Student: What is the target, and where does the binder sit?

Tutor: The target is a SpoVT-AbrB domain-containing protein from Bacillaceae, possibly just one domain of it. Its site is mostly helical, and a 69-residue minibinder rests its second and third helices there. All structures and binding effects here come from computation rather than experiment.

Student: The target sequence is: MKATGIVRKIDELGRVVIPKEIRRTQGLNSGTPLEMFLDHGGIVFRPYQKDVTKNNTLTWLENALSDATNQDDRESISAAISYVRQA

The starting binder is: SRIAELQKELTTLLDDPIEALTKIGDSPLIQKQKRTLSHIYHDGMENPGTIEEAIDIIERLFRIFIRLN

Modelled complex:
């Protein structure tokens, strides 16, 4: 973790400005999706990697399907798998 | 509009269900469940033609997650 020396305030709508210098060095543009994480020291934003997230979600759902014995659960999980694969 | 109503219902469902899951526990499994629901919701928002299907799937998965926890 690198200190930047940059300080910004959260406004009344919960917004915080990411300075242009930081956006440029991190390759962030208007519309770039970010995933928010909480950690012990604060809030971390990371680029939202849709393909990696899709594969992780499918792996979790496929494992859940393997463990499910209730038919309604199996149908619901299967529908979710189908949706995620086509998205 | 119809899409706005569904998005509002989903936001309410996710907020309430996620809070309920948090009260049950903070295990890695529960965190994975939260991320799965959020990612499906995000994909539905990016693809407006499928938002109704995404909401239905999220509701069905949420009921499973609550029962298991």
């Amino acid at each position: 973790m690198k200190a930047t020396g940059i300080v910004r305030k959260i406004d009344e709508l919960g917004r915080v400005v990411i300075p242009k210098e930081i956006r440029r060095t991190q390759g962030l543009n208007s519309g770039t999706p970010l995933e928010m994480f909480l950690d012990h020291g604060g809030i971390v934003f990371r680029p939202y990697q849709k393909d990696v997230t899709k594969n992780n979600t499918l792996t979790w759902l496929e494992n859940a399907l393997s463990d499910a014995t209730n038919q309604d659960d199996r149908e619901s999980i299967s529908a979710a798998i189908s949706y995620v694969r086509q998205a | 509009s119809r899409i706005a109503e569904l998005q509002k219902e989903l936001t309410t469902l996710l907020d309430d269900p996620i809070e309920a899951l948090t009260k049950i526990g903070d295990s890695p499994l529960i965190q994975k469940q939260k991320r799965t629901l959020s990612h499906i919701y995000h994909d539905g928002m990016e693809n407006p033609g499928t938002i109704e299907e995404a909401i239905d799937i999220i509701e069905r998965l949420f009921r499973i997650f609550i029962r298991l926890n």

Each round mutates the best design so far, the parent sequence. What does Asp43Leu do in the binder's second helix?

Tutor: It is predicted to stabilize the complex greatly. Asp43 only grazes the target's Tyr48, Lys50 and Tyr83, whereas leucine nestles against target Tyr83, Val84 and Ala87. That largely nonpolar patch probably suits a hydrocarbon better than a charge. Nearby, binder His39 trades target Glu35 and Tyr48 for Thr57 and Val84. Leu43 is kept.

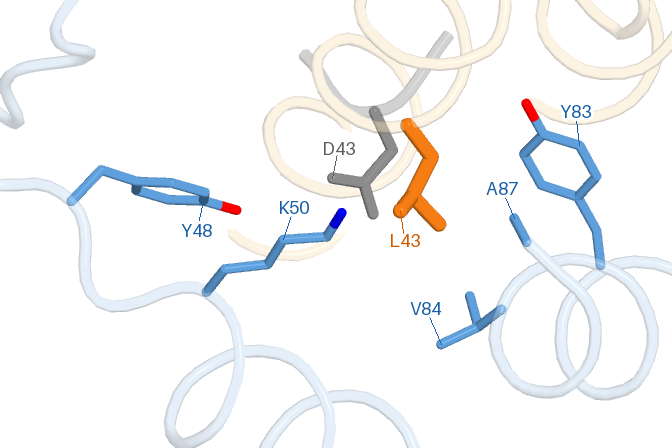
Asp43Leu, with the old side chain gray, the new one orange, and target residues including Tyr83, Val84 and Ala87 blue. These views use one predicted model apiece and draw its polar contacts as dashes; the text follows the consensus of the predictions, so the two can differ.

Student: And His39Leu, one helical turn away?

Tutor: Predicted affinity increases. In the parent sequence, His39 hydrogen-bonds to target Tyr48. Leucine gives up that bond but still touches the target's Thr53, Lys54, Thr57 and Val84, whose methyl and methylene groups may favor a nonpolar neighbor. Leu39 joins the parent sequence.

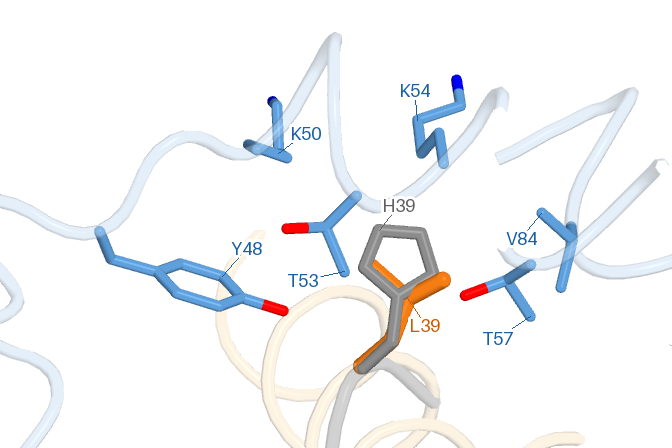
His39Leu among target Tyr48, Thr53, Lys54, Thr57 and Val84.

Student: What about Glu46Lys, Ala54Val and Phe65Pro together?

Tutor: They are predicted to destabilize the complex severely and are dropped. The original residues form a salt bridge with target Lys50 and touch target Tyr83 and Trp60, respectively. The variant cannot be placed reliably, so its contacts are unknown. Charge repulsion, crowding or a proline disrupting the third helix could each contribute.

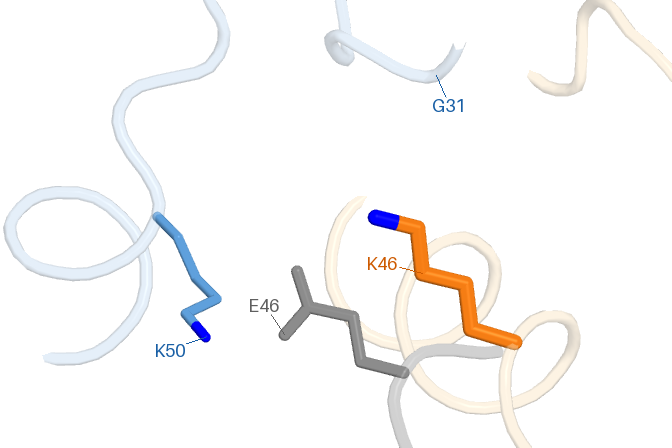
Glu46Lys laid onto the parent's pose, with target Gly31 and Lys50.

Student: How do Ile40Phe, Ile64Lys and Phe65Trp fare?

Tutor: Predicted affinity decreases sharply, so the parent sequence stands. Binder Ile40, Ile64 and Phe65 lie against target Tyr83, Asp73 and Trp60, respectively, but no trustworthy arrangement emerges after mutation. The larger rings may not fit, though no single change can be blamed.

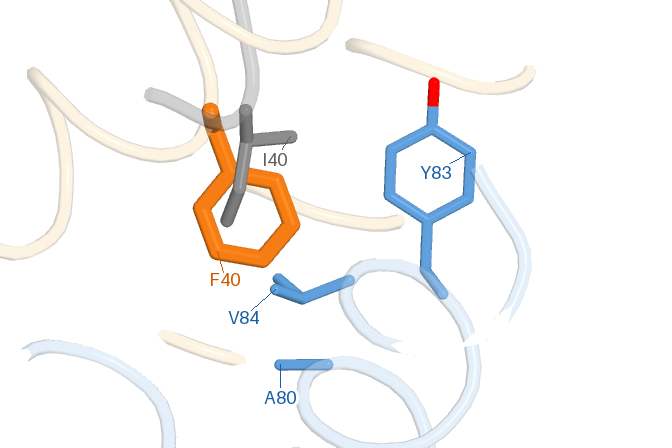
Ile40Phe laid onto the parent's pose, with target Ala80, Tyr83 and Val84.

Student: What happens with His42Met in the second helix?

Tutor: Predicted affinity is essentially unchanged, and histidine stays. It touches the target's Pro33, Tyr48 and Lys50, while methionine reaches only Pro33 and Tyr48. Binder Glu46 also stops packing against Lys50, suggesting that this packing matters little.

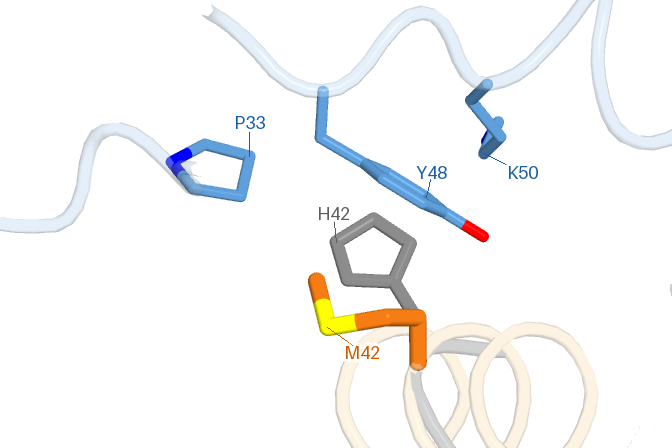
His42Met beside target Pro33, Tyr48 and Lys50.

Student: And Leu43Gly?

Tutor: That is predicted to destabilize the complex. Glycine makes a backbone hydrogen bond to target Tyr83 but has no side chain to cover Tyr83, Val84 and Ala87 as leucine does. Its flexibility may also weaken the helix. Leucine remains.

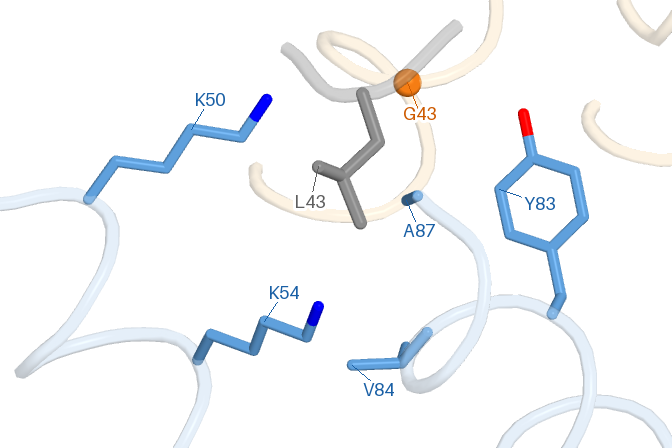
Leu43Gly facing target Tyr83, Val84 and Ala87.

Student: What does Gly44Met do next door?

Tutor: It leaves predicted stability about the same and is not adopted. Both residues hydrogen-bond to target Tyr83 through the backbone, and the added side chain finds no steady partner.

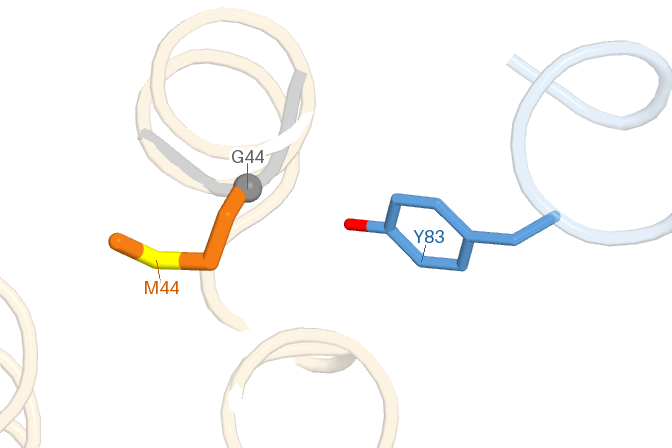
Gly44Met beside target Tyr83.

Student: Suppose a round combines Gln33Trp, His42Glu and Gly44Ala.

Tutor: Predicted affinity decreases, and none is kept. Binder position 33 still touches target Trp60, and position 44 retains its backbone bond. However, Glu42 only brushes target Tyr48, losing histidine's other contacts, and binder Phe65 leaves Trp60. Either loss might matter, but the mutations' effects cannot be separated.

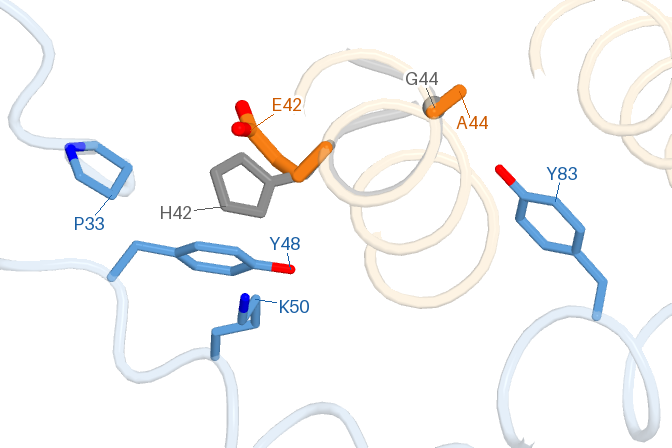
His42Glu and Gly44Ala with target Pro33, Tyr48, Lys50 and Tyr83.

Student: What about Leu43Asp, now that the binder has Leu39?

Tutor: The reversal is predicted to destabilize the complex, so it is discarded. Aspartate now forms a salt bridge with target Lys50 and a hydrogen bond to target Tyr83. It still touches the target's Tyr83 and Ala87 but loses Val84. The new polar bonds probably fail to repay the cost of stripping water from a charge.

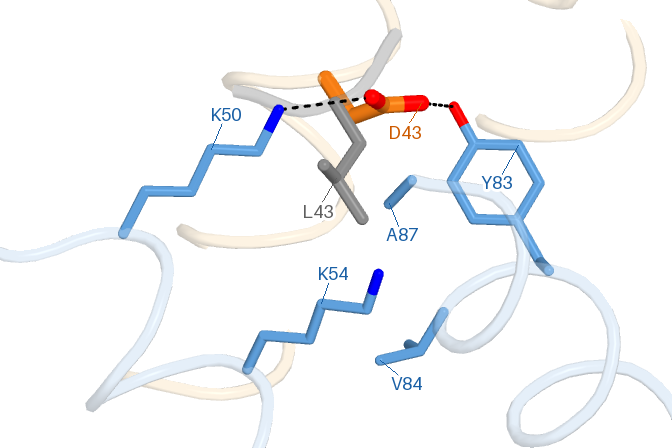
Leu43Asp with target Lys50, Tyr83, Val84 and Ala87.

Student: And Gln33Met, Arg35Asn and Leu43Tyr, all in the second helix?

Tutor: Together they decrease predicted affinity, leaving the parent sequence in place. Met33 keeps the contact with target Trp60, and Tyr43 covers leucine's patch plus target Lys50. Asn35 loses arginine's salt bridge to target Glu35. That loss or tyrosine's bulk might be responsible, but this round cannot tell.

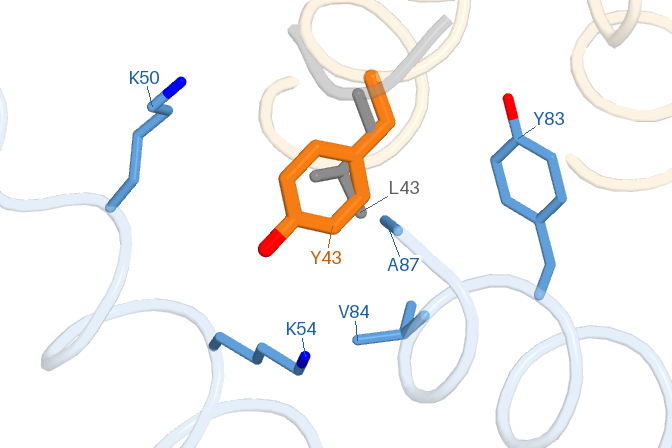
Leu43Tyr with target Lys50, Tyr83, Val84 and Ala87.

Student: What does Thr50Phe do, in the loop between the binder's contacting helices?

Tutor: Predicted affinity holds level, and threonine stays. Phenylalanine loses the hydrogen bond to target Tyr83 while still lying against it, and extends to target Gln86 and Ala87. The gain and loss may cancel.

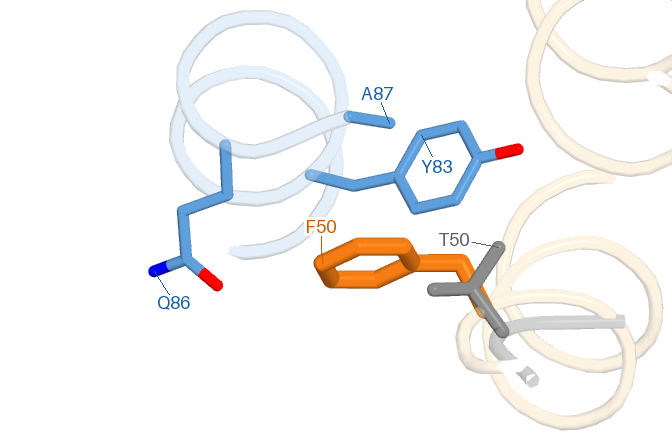
Thr50Phe near target Tyr83, Gln86 and Ala87.

Student: How about Thr36His, Gly44Met and Asn47Leu?

Tutor: This set is predicted to destabilize the complex strongly and is rejected. Thr36 touches target Thr57 and Trp60, while histidine keeps only Trp60. Binder Leu39 loses target Lys54 and Thr57, and binder Lys32 leaves Trp60. New packing appears, including Met44 on target Tyr83 and the loop's Leu47 on target Tyr83, Gln86 and Ala87. Since Gly44Met alone is neutral, histidine displacing the helix is plausible, but Leu47 or the combination could also be at fault.

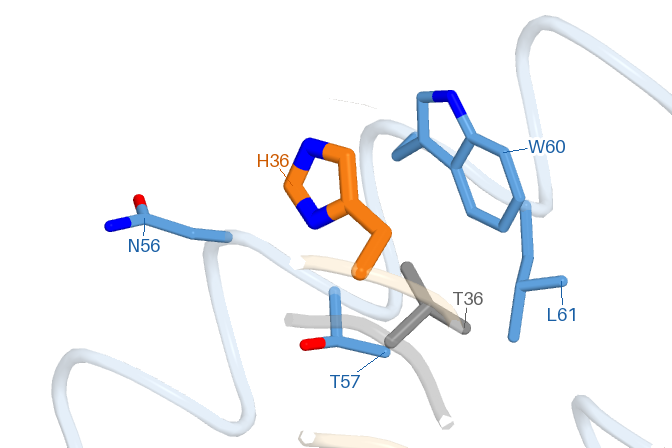
Thr36His among target Asn56, Thr57, Trp60 and Leu61.

Student: And Ile64Tyr in the third helix?

Tutor: There is no appreciable change in predicted affinity, so isoleucine remains. Tyrosine keeps the contact with target Asp73 and adds target Ile77, while binder Arg60 moves its hydrogen bond from the target's Ser76 to its Glu75 backbone. The ring seems merely tolerated.

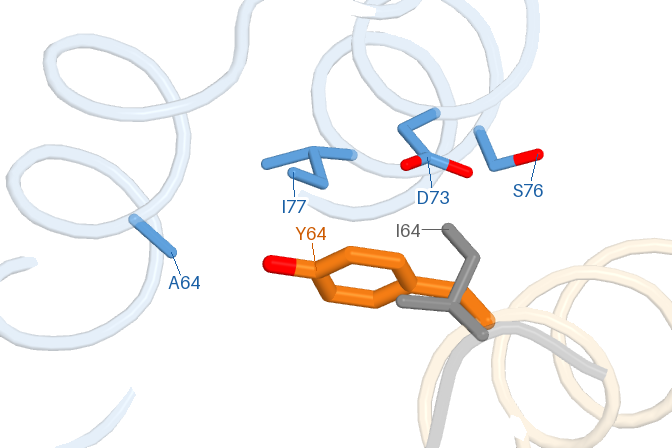
Ile64Tyr near target Asp73, Ser76 and Ile77.

Student: What does His42Ile do?

Tutor: Predicted stability is much the same, and the parent sequence is retained. Isoleucine touches target Tyr48 but lets go of target Pro33 and Lys50, so histidine's wider reach appears dispensable.

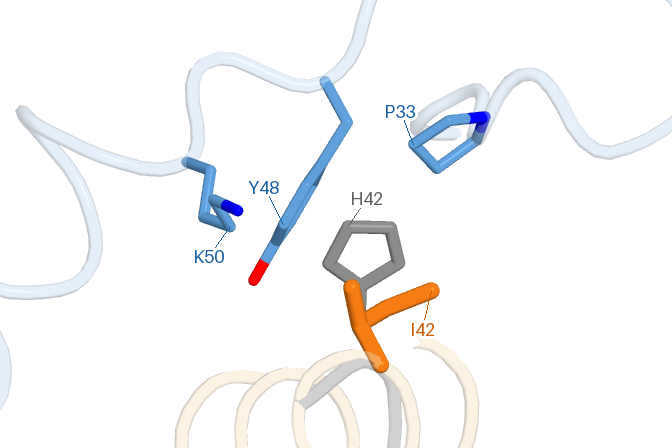
His42Ile beside target Pro33, Tyr48 and Lys50.

Student: And Leu43His?

Tutor: Predicted affinity decreases, so leucine stays. Histidine reaches target Tyr83 and Ala87 but misses Val84, and binder Leu39 loses target Thr53. A flat, polar ring probably matches this patch less well than leucine's branched hydrocarbon.

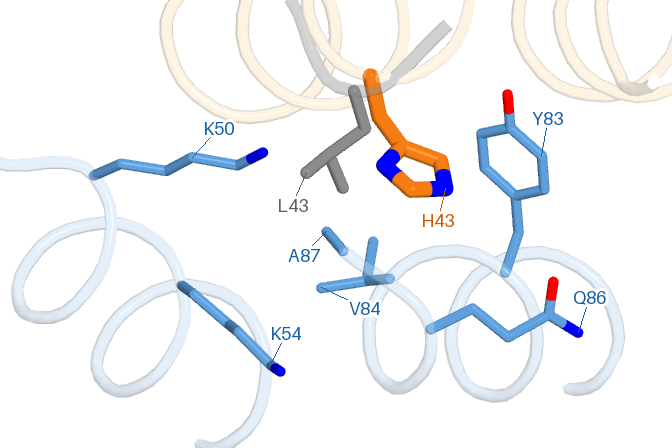
Leu43His facing target Tyr83, Val84 and Ala87.

Student: What comes of Arg35Ser, His42Ile and Asn69Gln?

Tutor: They are predicted to stabilize the complex, and all are carried forward. Ser35 gives up the salt bridge to target Glu35 and only skims target Thr53. Ile42 keeps target Tyr48, and the binder's terminal position 69 has no lasting contact before or after. Binder Lys32 gains a hydrogen bond to target Thr57, which may help, but the contacts do not clearly explain the gain. His42Ile alone is neutral, and the other mutations are never isolated.

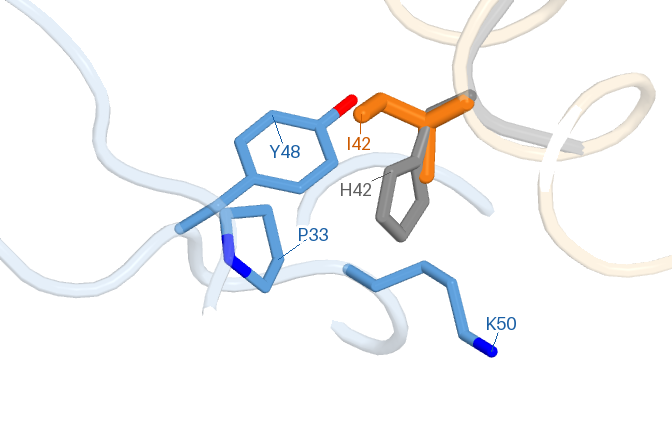
His42Ile with target Pro33, Tyr48 and Lys50.

Student: Which design is best overall?

Tutor: The one carrying Arg35Ser, His39Leu, His42Ile, Asp43Leu and Asn69Gln. Its predicted affinity is far above the starting binder's, and its interface is modelled with confidence. Its sequence is: SRIAELQKELTTLLDDPIEALTKIGDSPLIQKQKSTLSLIYILGMENPGTIEEAIDIIERLFRIFIRLQ

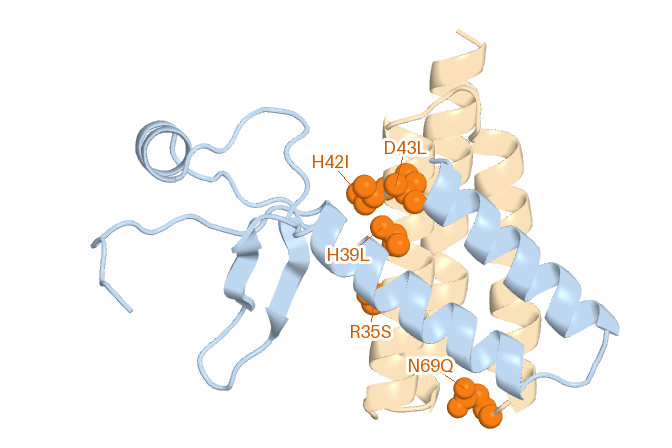
The final complex, with the target pale blue, the binder pale orange and side chains that differ from the start as orange spheres.

Student: So what does this target want from a binder?

Tutor: The predictions chiefly favor leucine at binder position 43, against target Tyr83, Val84 and Ala87, and at 39, against target Tyr48, Thr53, Lys54, Thr57 and Val84. They disfavor glycine, aspartate and histidine at 43, even where new polar bonds form.

The favored design also surrounds target Trp60 with binder Lys32, Gln33, Thr36 and Phe65, and target Tyr83 with binder Ile40, Gly44, Thr50, Glu53 and Ala54. Its nonpolar Ile57 and Leu61 cover target Ala80, while its Glu46 and Arg67 pair with target Lys50 and Asp73. These contacts' individual worth is mostly untested.

The predictions tolerate methionine or isoleucine at binder position 42 and do not require a salt bridge from 35. The larger side chains tried singly at 44, 50 and 64 bring no predicted gain. Combinations that disturb the binder's packing around 36, 40 and 65 are the most disfavored, though the responsible mutations remain uncertain.